Side-chain changes in a nanobody designed against a manganese transport regulator

The target is the manganese transport regulator from Peptoniphilus: MSPSKEDYIKNIFKDIEERGYSLNKDLSFYLKVSKPSVTEMIKKLSEEGLVYVENQKIYLTRDGEKIAKKLISIHRLWEQFLEKVLDFDEDEIHDQADLLEHATGDKLMESLNKHLDYPKICPHGQKVYINLED

The starting binder is a nanobody of 117 residues: EVQLVESGGGLVQPGRSLTLSCAASLFTFSKFVMGWYRQAPGKQRELVAAINDDIMLIADSVKGRFTISRDNAKNSIYLQMNSLRPEDTALYYCAALRGGDYHFHYWGQGTQVTVSS

Predicted starting complex, target first:
Amino acid sequence: MSPSKEDYIKNIFKDIEERGYSLNKDLSFYLKVSKPSVTEMIKKLSEEGLVYVENQKIYLTRDGEKIAKKLISIHRLWEQFLEKVLDFDEDEIHDQADLLEHATGDKLMESLNKHLDYPKICPHGQKVYINLED
Amino acid sequence: EVQLVESGGGLVQPGRSLTLSCAASLFTFSKFVMGWYRQAPGKQRELVAAINDDIMLIADSVKGRFTISRDNAKNSIYLQMNSLRPEDTALYYCAALRGGDYHFHYWGQGTQVTVSS
Repeated sequence: MSPSKEDYIKNIFKDIEERGYSLNKDLSFYLKVSKPSVTEMIKKLSEEGLVYVENQKIYLTRDGEKIAKKLISIHRLWEQFLEKVLDFDEDEIHDQADLLEHATGDKLMESLNKHLDYPKICPHGQKVYINLED
Repeated sequence: EVQLVESGGGLVQPGRSLTLSCAASLFTFSKFVMGWYRQAPGKQRELVAAINDDIMLIADSVKGRFTISRDNAKNSIYLQMNSLRPEDTALYYCAALRGGDYHFHYWGQGTQVTVSS
């Protein structure tokens, strides 16, 4: 099973938060794919206006950043729901949230967000970006 | 509760070697990405090495000198540090990231490595 465009965008965002840019080797490491596969996907994402490359460093466009923040927010909302509402064990929450985030449409996301009273941070102290003002 | 306990730090002369160990109390240890970070006084914490299953990521500043390894049966990771330099002096932290997280979430208290004549 190969990582989706969404998985790439999220991981690029993670690298940008940590050090300001992403690298092919980092994406290859976290996503468990070959470096040529990363190169191929980055070309596709660039053609779609979601990323850009400068001096071998990978960045998100504004559109790419919006997608990443939405996906990460959905993931963290599911973590909160699974933990606080369904009493899932901590060691299962992340795997379930990872699966659920890719299957969560806008209506489900908004209903989940509303149910949790629009949290700004998840139980682990991490941002829920869709509920933060810019 | 996740606990990470580092050991193996100390004072060593330049050019010598040290092995750091991190023992983890984690359910399903094998599902975690494990890593070593370091922080020198007045600097930001930086990634030194990480391991995701059998895949390794080594920072350029220590490539060829440091090696990370993992023993899932002992819930442990190790950092082999060879050819130590004064700039390697730092507090070294073990860190863990579960799949689906975007930042290392679990951190140890750190073990001091000092490389000095």

The site is mostly helical. On one side, target Phe29 meets binder Val33, Ala50, Asn52, Ile55 and Leu57, while target Lys25 and Lys32 form salt bridges with binder Asp60 and Asp53. On the other, the binder's CDR1 and CDR3 loops face target Glu90, Asp91, His94 and Asp95. Residues are numbered sequentially along each chain, without an antibody numbering scheme.

All structures and outcomes here are computed predictions, untested by experiment. Each variant is built on and compared with the working design, the best so far, which at first is the starting binder.

1. Under N52I, predicted affinity moves downward. Binder Asn52, in CDR2, hydrogen bonds to the backbone of target Phe29 and Tyr30 and rests against Phe29 and Lys32. Isoleucine's side chain cannot make those bonds, but the variant has no reliable modelled placement, so the cause is uncertain. Asn52 stays.

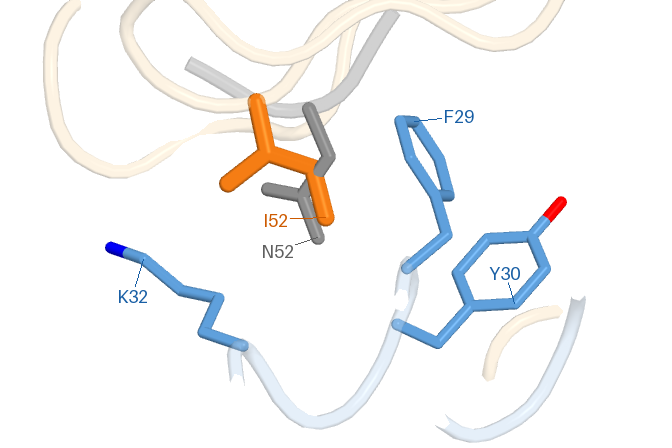
N52I beside target Phe29, Tyr30 and Lys32, with the old side chain gray, the new one orange and target residues blue. The close-ups each come from a single predicted structure, whose polar contacts are dashed; the text counts only contacts that most of the models share.

2. The L26G variant is predicted to bind less tightly than the working design. Binder Leu26, in CDR1, has no lasting contact with the target, and the variant cannot be placed with confidence. Glycine may make the loop too flexible, though the contacts offer no explanation. Leu26 stays.

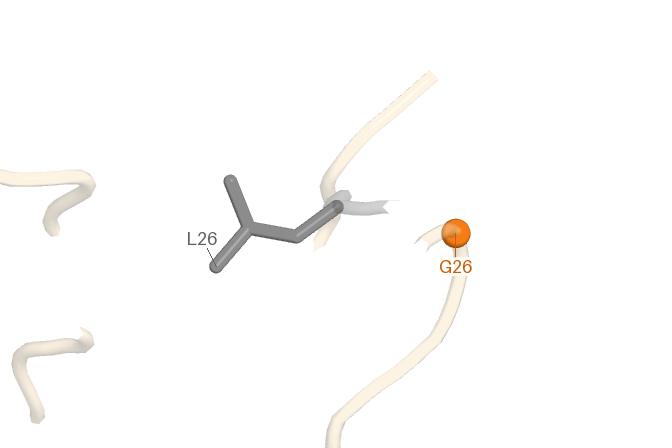
L26G, with no target residue near enough to draw.

3. Modelled binding after L57W+D101H moves downward. Binder Leu57 lies against target Lys25 and Phe29, while binder Asp101, in CDR3, hydrogen bonds to target His94 near the like charge of Glu79. The variant's binding geometry is uncertain, and neither change can be blamed separately. Both are dropped.

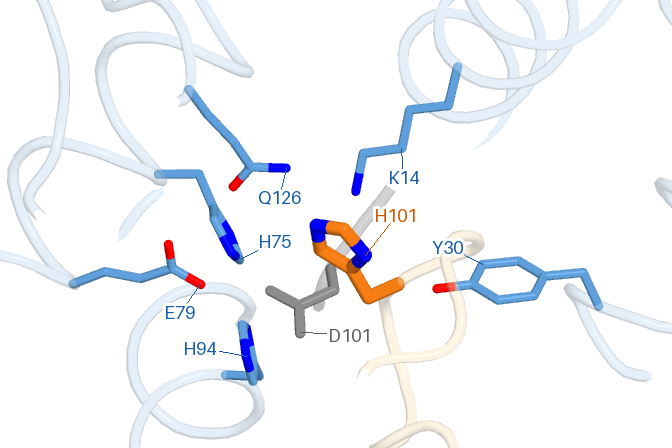
D101H among target Lys14, Tyr30, His75, Glu79, His94 and Gln126.

4. N52V+I55M yields a roughly equivalent binder in the prediction. Both binder positions still touch target Phe29 and Lys32, but valine gives up the hydrogen bonds to the target backbone. New contacts may compensate, including binder Leu57 with target Asp26 and a hydrogen bond from binder His103 to target Arg76. The backbone bonds thus appear dispensable in this combination. The working design is unchanged.

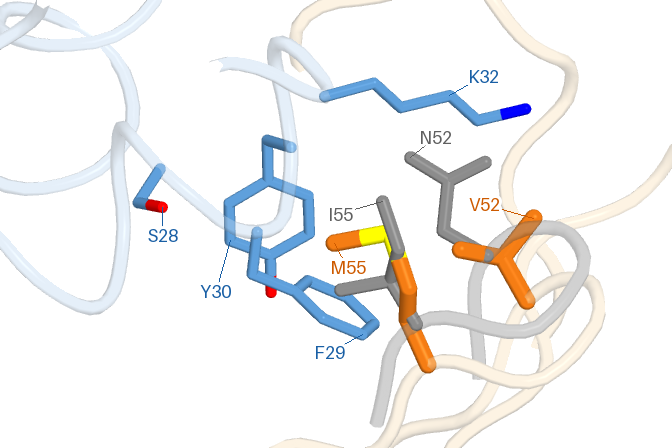
N52V+I55M beside target Ser28, Phe29, Tyr30 and Lys32.

5. With D101S, the predicted hold on the target is about the same. Serine removes the binder's negative charge near target Glu79, but only grazes target His94, to which aspartate makes a hydrogen bond. The relief and the loss may cancel. Asp101 stays.

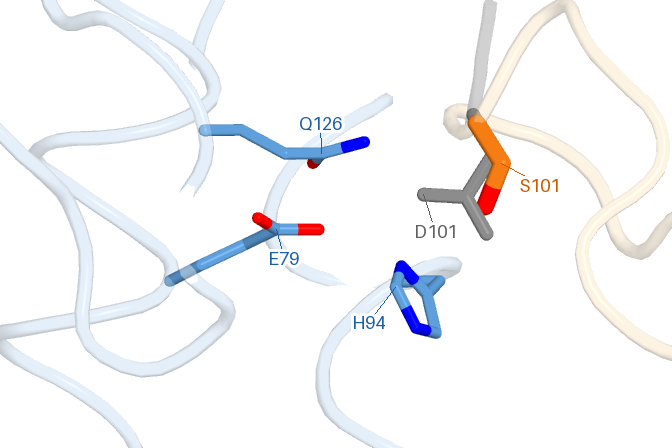
D101S with target Glu79, His94 and Gln126.

6. Next to the working design, the R98Y+H105K variant is expected to bind worse. In CDR3, binder Arg98 forms a salt bridge with target Asp95, hydrogen bonds to the backbone of Asp91 and touches His94. Binder His105 just brushes target Gln126. No dependable arrangement emerges for the variant, and the loss cannot be assigned to either change. Neither is kept.

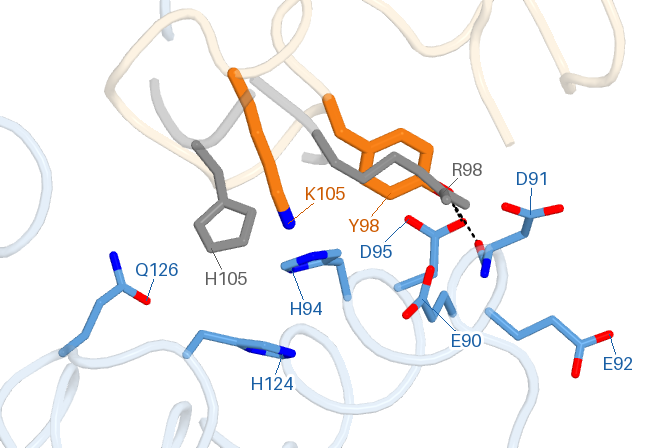
R98Y+H105K near target Glu90, Asp91, His94, Asp95, His124 and Gln126.

7. Under Y102V, predicted affinity moves sharply upward. Binder Tyr102, in CDR3, leans only on target Lys14, whereas valine nestles among target Lys10, Asn11, Lys14 and Ile72. Binder Tyr37, Asp101 and His103 also gain contacts with target Glu18, His75 and Phe13, respectively. A compact, branched side chain probably fits where the aromatic ring cannot, letting the loop settle against the helices. This variant becomes the working design.

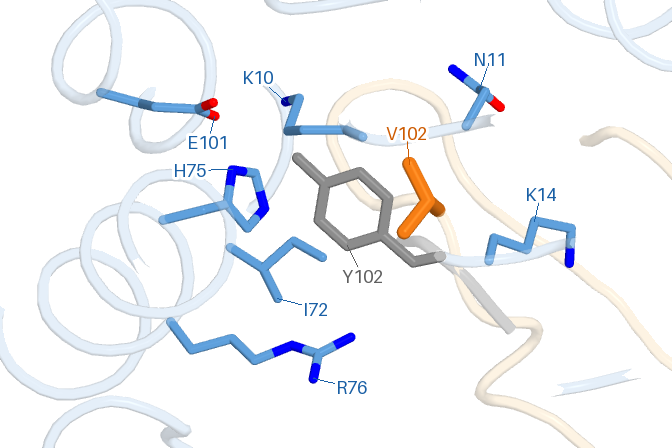
Y102V among target Lys10, Asn11, Lys14, Ile72, His75 and Arg76.

8. The L57Y variant is predicted to bind far less tightly than the working design. Binder Leu57 fits against target Lys25 and Phe29, and with tyrosine the complex cannot be modelled reliably. An aromatic ring may be too bulky here, which would also fit the result for the pair containing L57W. Leu57 stays.

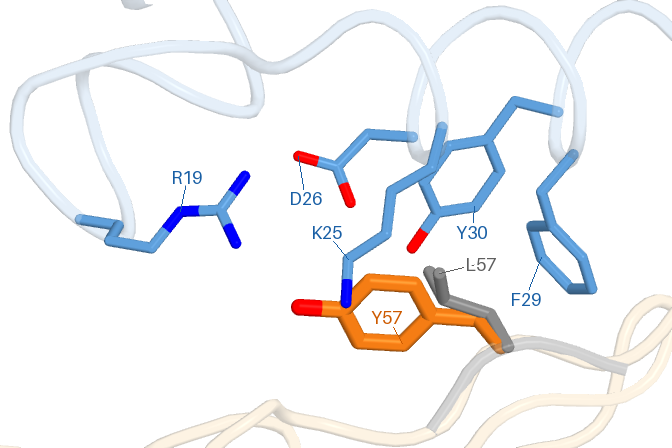
L57Y laid onto the earlier design's pose, with target Arg19, Lys25, Asp26, Phe29 and Tyr30.

9. Modelled binding after D101M moves downward. In the present working design, binder Asp101 forms a salt bridge with target Arg76 and touches His75. Methionine instead lies against target His94, and the hydrogen bonds from binder His103 to target Arg76 and from the binder's Phe104 backbone to target Gln126 disappear. The salt bridge is absent from the starting design, which may explain why serine is tolerated there. Asp101 stays.

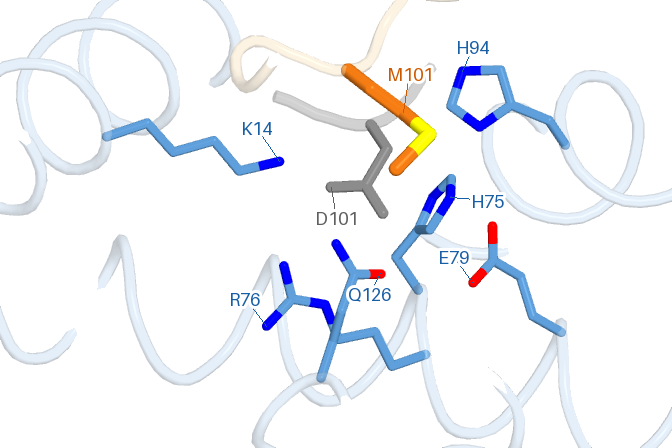
D101M with target Lys14, His75, Arg76, Glu79, His94 and Gln126.

10. H105K gives a binder computed to be about equivalent to the working design. Binder His105 contacts target His94 and His124; lysine keeps His124 and forms a salt bridge with target Glu79. Losses elsewhere may offset this, including hydrogen bonds from binder Asn52 to target Tyr30 and from binder Gly100 to target His75. The variant is set aside.

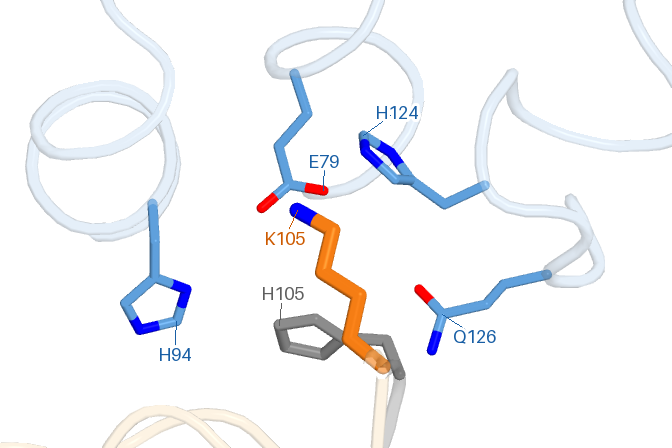
H105K with target Glu79, His94, His124 and Gln126.

11. With I58Q, the predicted hold on the target is essentially unchanged. Binder Ile58, in CDR2, scarcely reaches target Lys25. Glutamine hydrogen bonds to that residue through its backbone, suggesting that the side chain itself adds little. Ile58 stays.

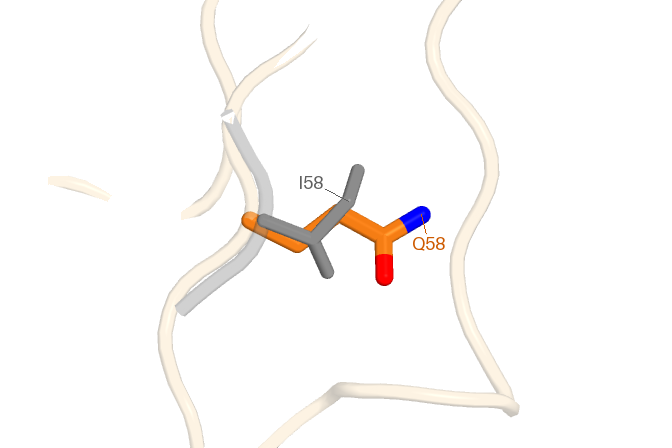
I58Q, with no target residue close enough to show.

12. The L97R+Y106M variant is expected to bind about as well as the working design. In CDR3, arginine contacts target Tyr30 more fully than binder Leu97 does, but brings a positive charge near target Lys14. Binder Tyr106 rests on and hydrogen bonds to target Glu90 and His124, whereas methionine makes no persistent contact. Gains at one position may balance losses at the other. Neither change is kept.

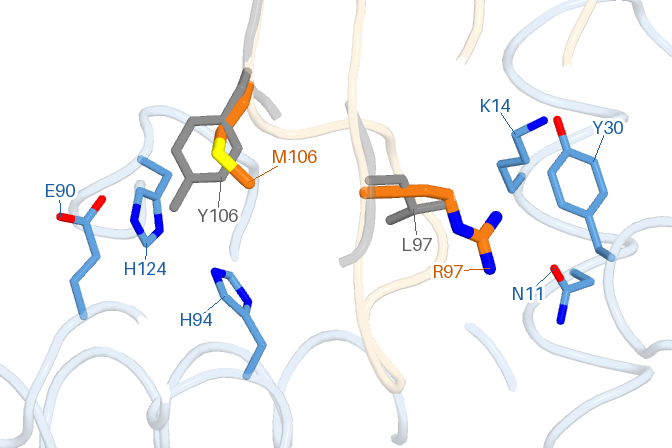
L97R+Y106M with target Asn11, Lys14, Tyr30, Glu90, His94 and His124.

13. Under L57K, predicted affinity falls. Like leucine, binder Lys57 touches target Phe29, but it trades the Lys25 contact for a salt bridge with target Asp26, close to the positive Arg19. Binder Tyr37 also leaves target Glu18, and binder Val102 leaves target Asn11. Taken with the aromatic replacements, this suggests a preference for a medium-sized, nonpolar side chain. Leu57 stays.

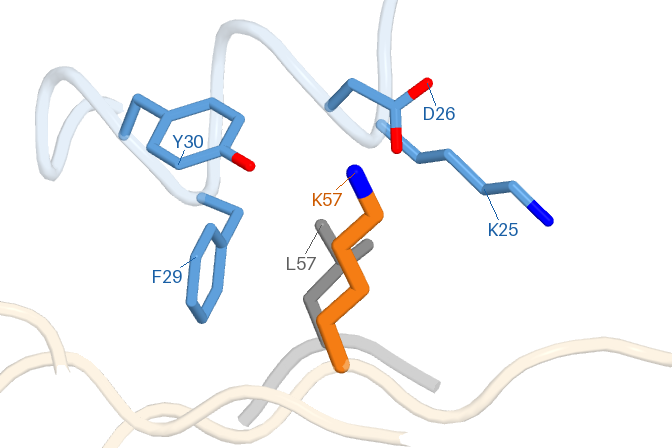
L57K beside target Lys25, Asp26, Phe29 and Tyr30.

14. The Y106N variant is predicted to bind much less tightly than the working design. Asparagine loses the tyrosine's contacts with target Glu90 and His124, and binder Asp101, Val102 and His103 part from target His75, Asn11 and Phe13. Methionine also loses the direct contacts, yet is tolerated alongside L97R. Either hydrophobic bulk here supports the loop, or L97R may mask a loss in that pair. Tyr106 stays.

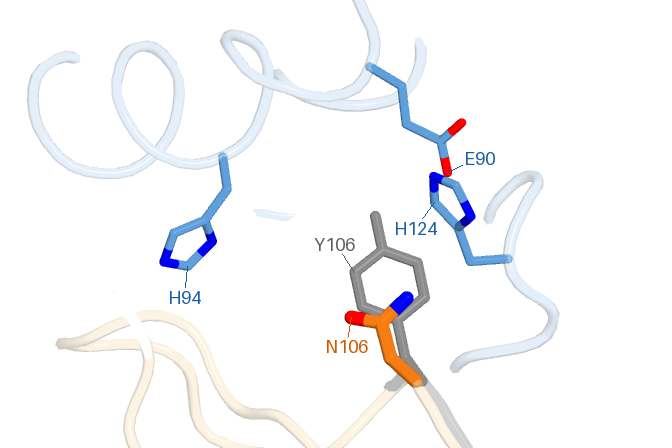
Y106N with target Glu90, His94 and His124.

15. Modelled binding after I55L+H105K moves upward. Binder Leu55 meets target Phe29 and Lys32 just as isoleucine does, while binder Lys105 keeps target His124, leaves His94 and here forms no salt bridge. CDR3 contacts shift away from target His75 and Phe13, and binder Leu97, Asp101 and His103 now engage target Tyr30, His94 and Ile72. Since H105K alone makes little difference, the gain probably needs I55L, by itself or in combination, although the contacts do not show why. Both changes enter the working design.

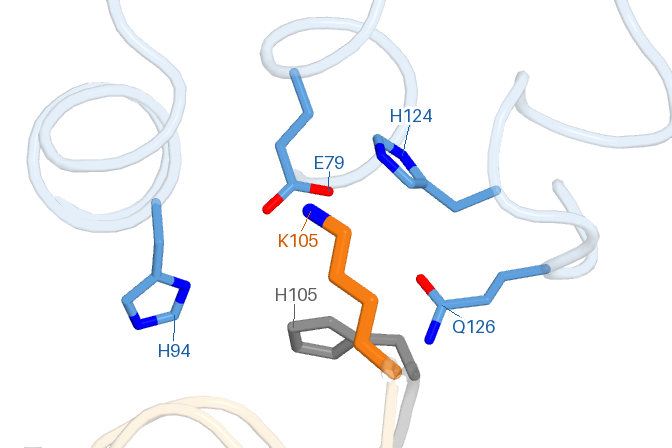
H105K beside target Glu79, His94, His124 and Gln126.

16. L55F makes a poorer binder in the prediction. Phenylalanine retains target Phe29 and Lys32 and extends to target Ser28 and Val33. However, binder Tyr37, His103 and Phe104 lose touch with target Glu18, Ile72 and Tyr30. The larger ring may gain local contact at the cost of shifting the rest of the binder. Leu55 stays.

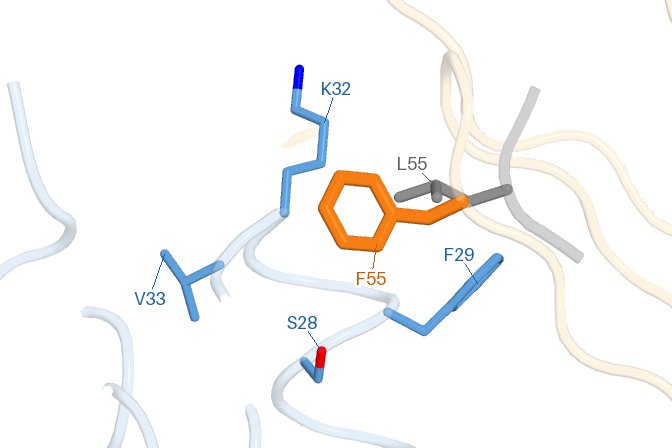
L55F with target Ser28, Phe29, Lys32 and Val33.

17. With R98E, the predicted hold on the target tightens. Binder Glu98 still lies against target His94, but loses arginine's salt bridge with target Asp95 and sits near the like charge of target Glu79. Elsewhere, binder His103 gains target Tyr129, while binder Phe104 loses target Tyr30. Charge pairing would suggest the opposite outcome, and the contacts do not readily explain this one. R98E joins the working design.

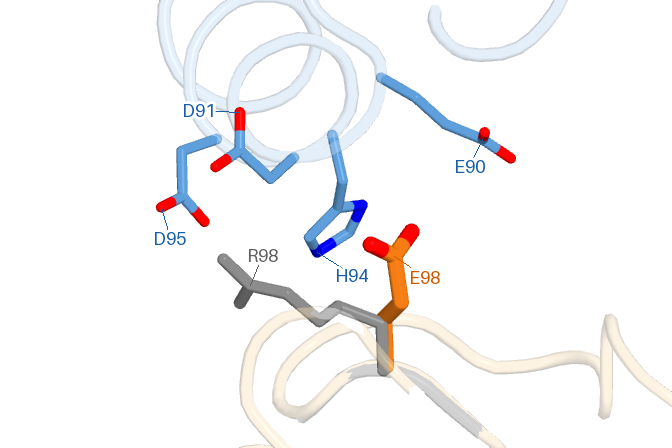
R98E with target Glu90, Asp91, His94 and Asp95.

18. Next to the working design, the D101Q variant is expected to bind far worse. Glutamine hydrogen bonds to target His75, Glu79 and His94, but gives up the salt bridge between binder Asp101 and target Arg76. Binder Phe27 and His103 also lose target Glu90 and Ile72. As with methionine, new neutral contacts seem unable to replace that charge pair. Asp101 stays.

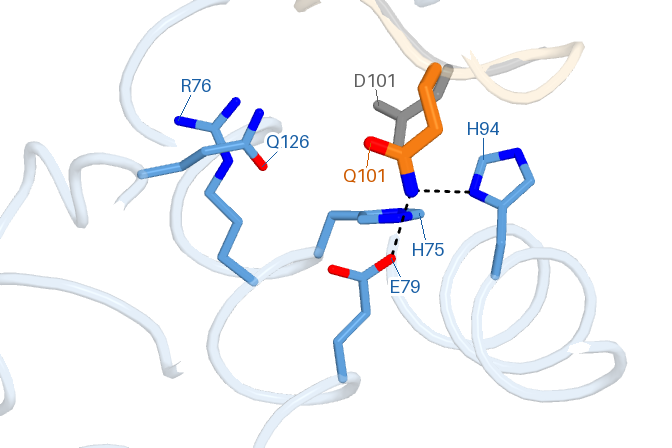
D101Q among target His75, Arg76, Glu79, His94 and Gln126.

The best design overall carries I55L+R98E+Y102V+H105K. Its interface is modelled with confidence, and it is predicted to bind far better than the starting binder.

Its sequence is: EVQLVESGGGLVQPGRSLTLSCAASLFTFSKFVMGWYRQAPGKQRELVAAINDDLMLIADSVKGRFTISRDNAKNSIYLQMNSLRPEDTALYYCAALEGGDVHFKYWGQGTQVTVSS

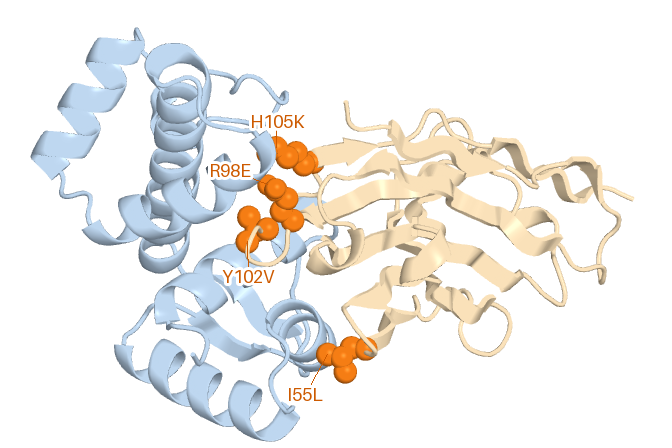
The whole final complex, with the target pale blue, the binder pale orange and the side chains that differ from the start as orange spheres.

Against this target, the predictions favor moderately sized aliphatic side chains around target Phe29, with leucine at binder positions 55 and 57. Aromatic rings at either position and lysine at 57 are disfavored. Binder Asp53 and Asp60 flank this patch with salt bridges to target Lys32 and Lys25, and binder Asn52 bonds to its backbone. Valine is tolerated at 52 alongside I55M, whereas isoleucine alone is not. In CDR1, binder Phe27 and Lys31 meet the target's acidic helix, and glycine at binder position 26 is best avoided.

In CDR3, the predictions most strongly favor compact valine over tyrosine at binder position 102, against target Lys10, Asn11 and Ile72. With that valine present, they favor aspartate at 101, paired with target Arg76, over neutral methionine or glutamine. They also prefer glutamate to arginine at 98, beside target His94, accept lysine at 105, and favor tyrosine over small, polar asparagine at 106, facing target Glu90. Throughout, an added local contact counts for little in the predictions when the rest of the binder fits less well.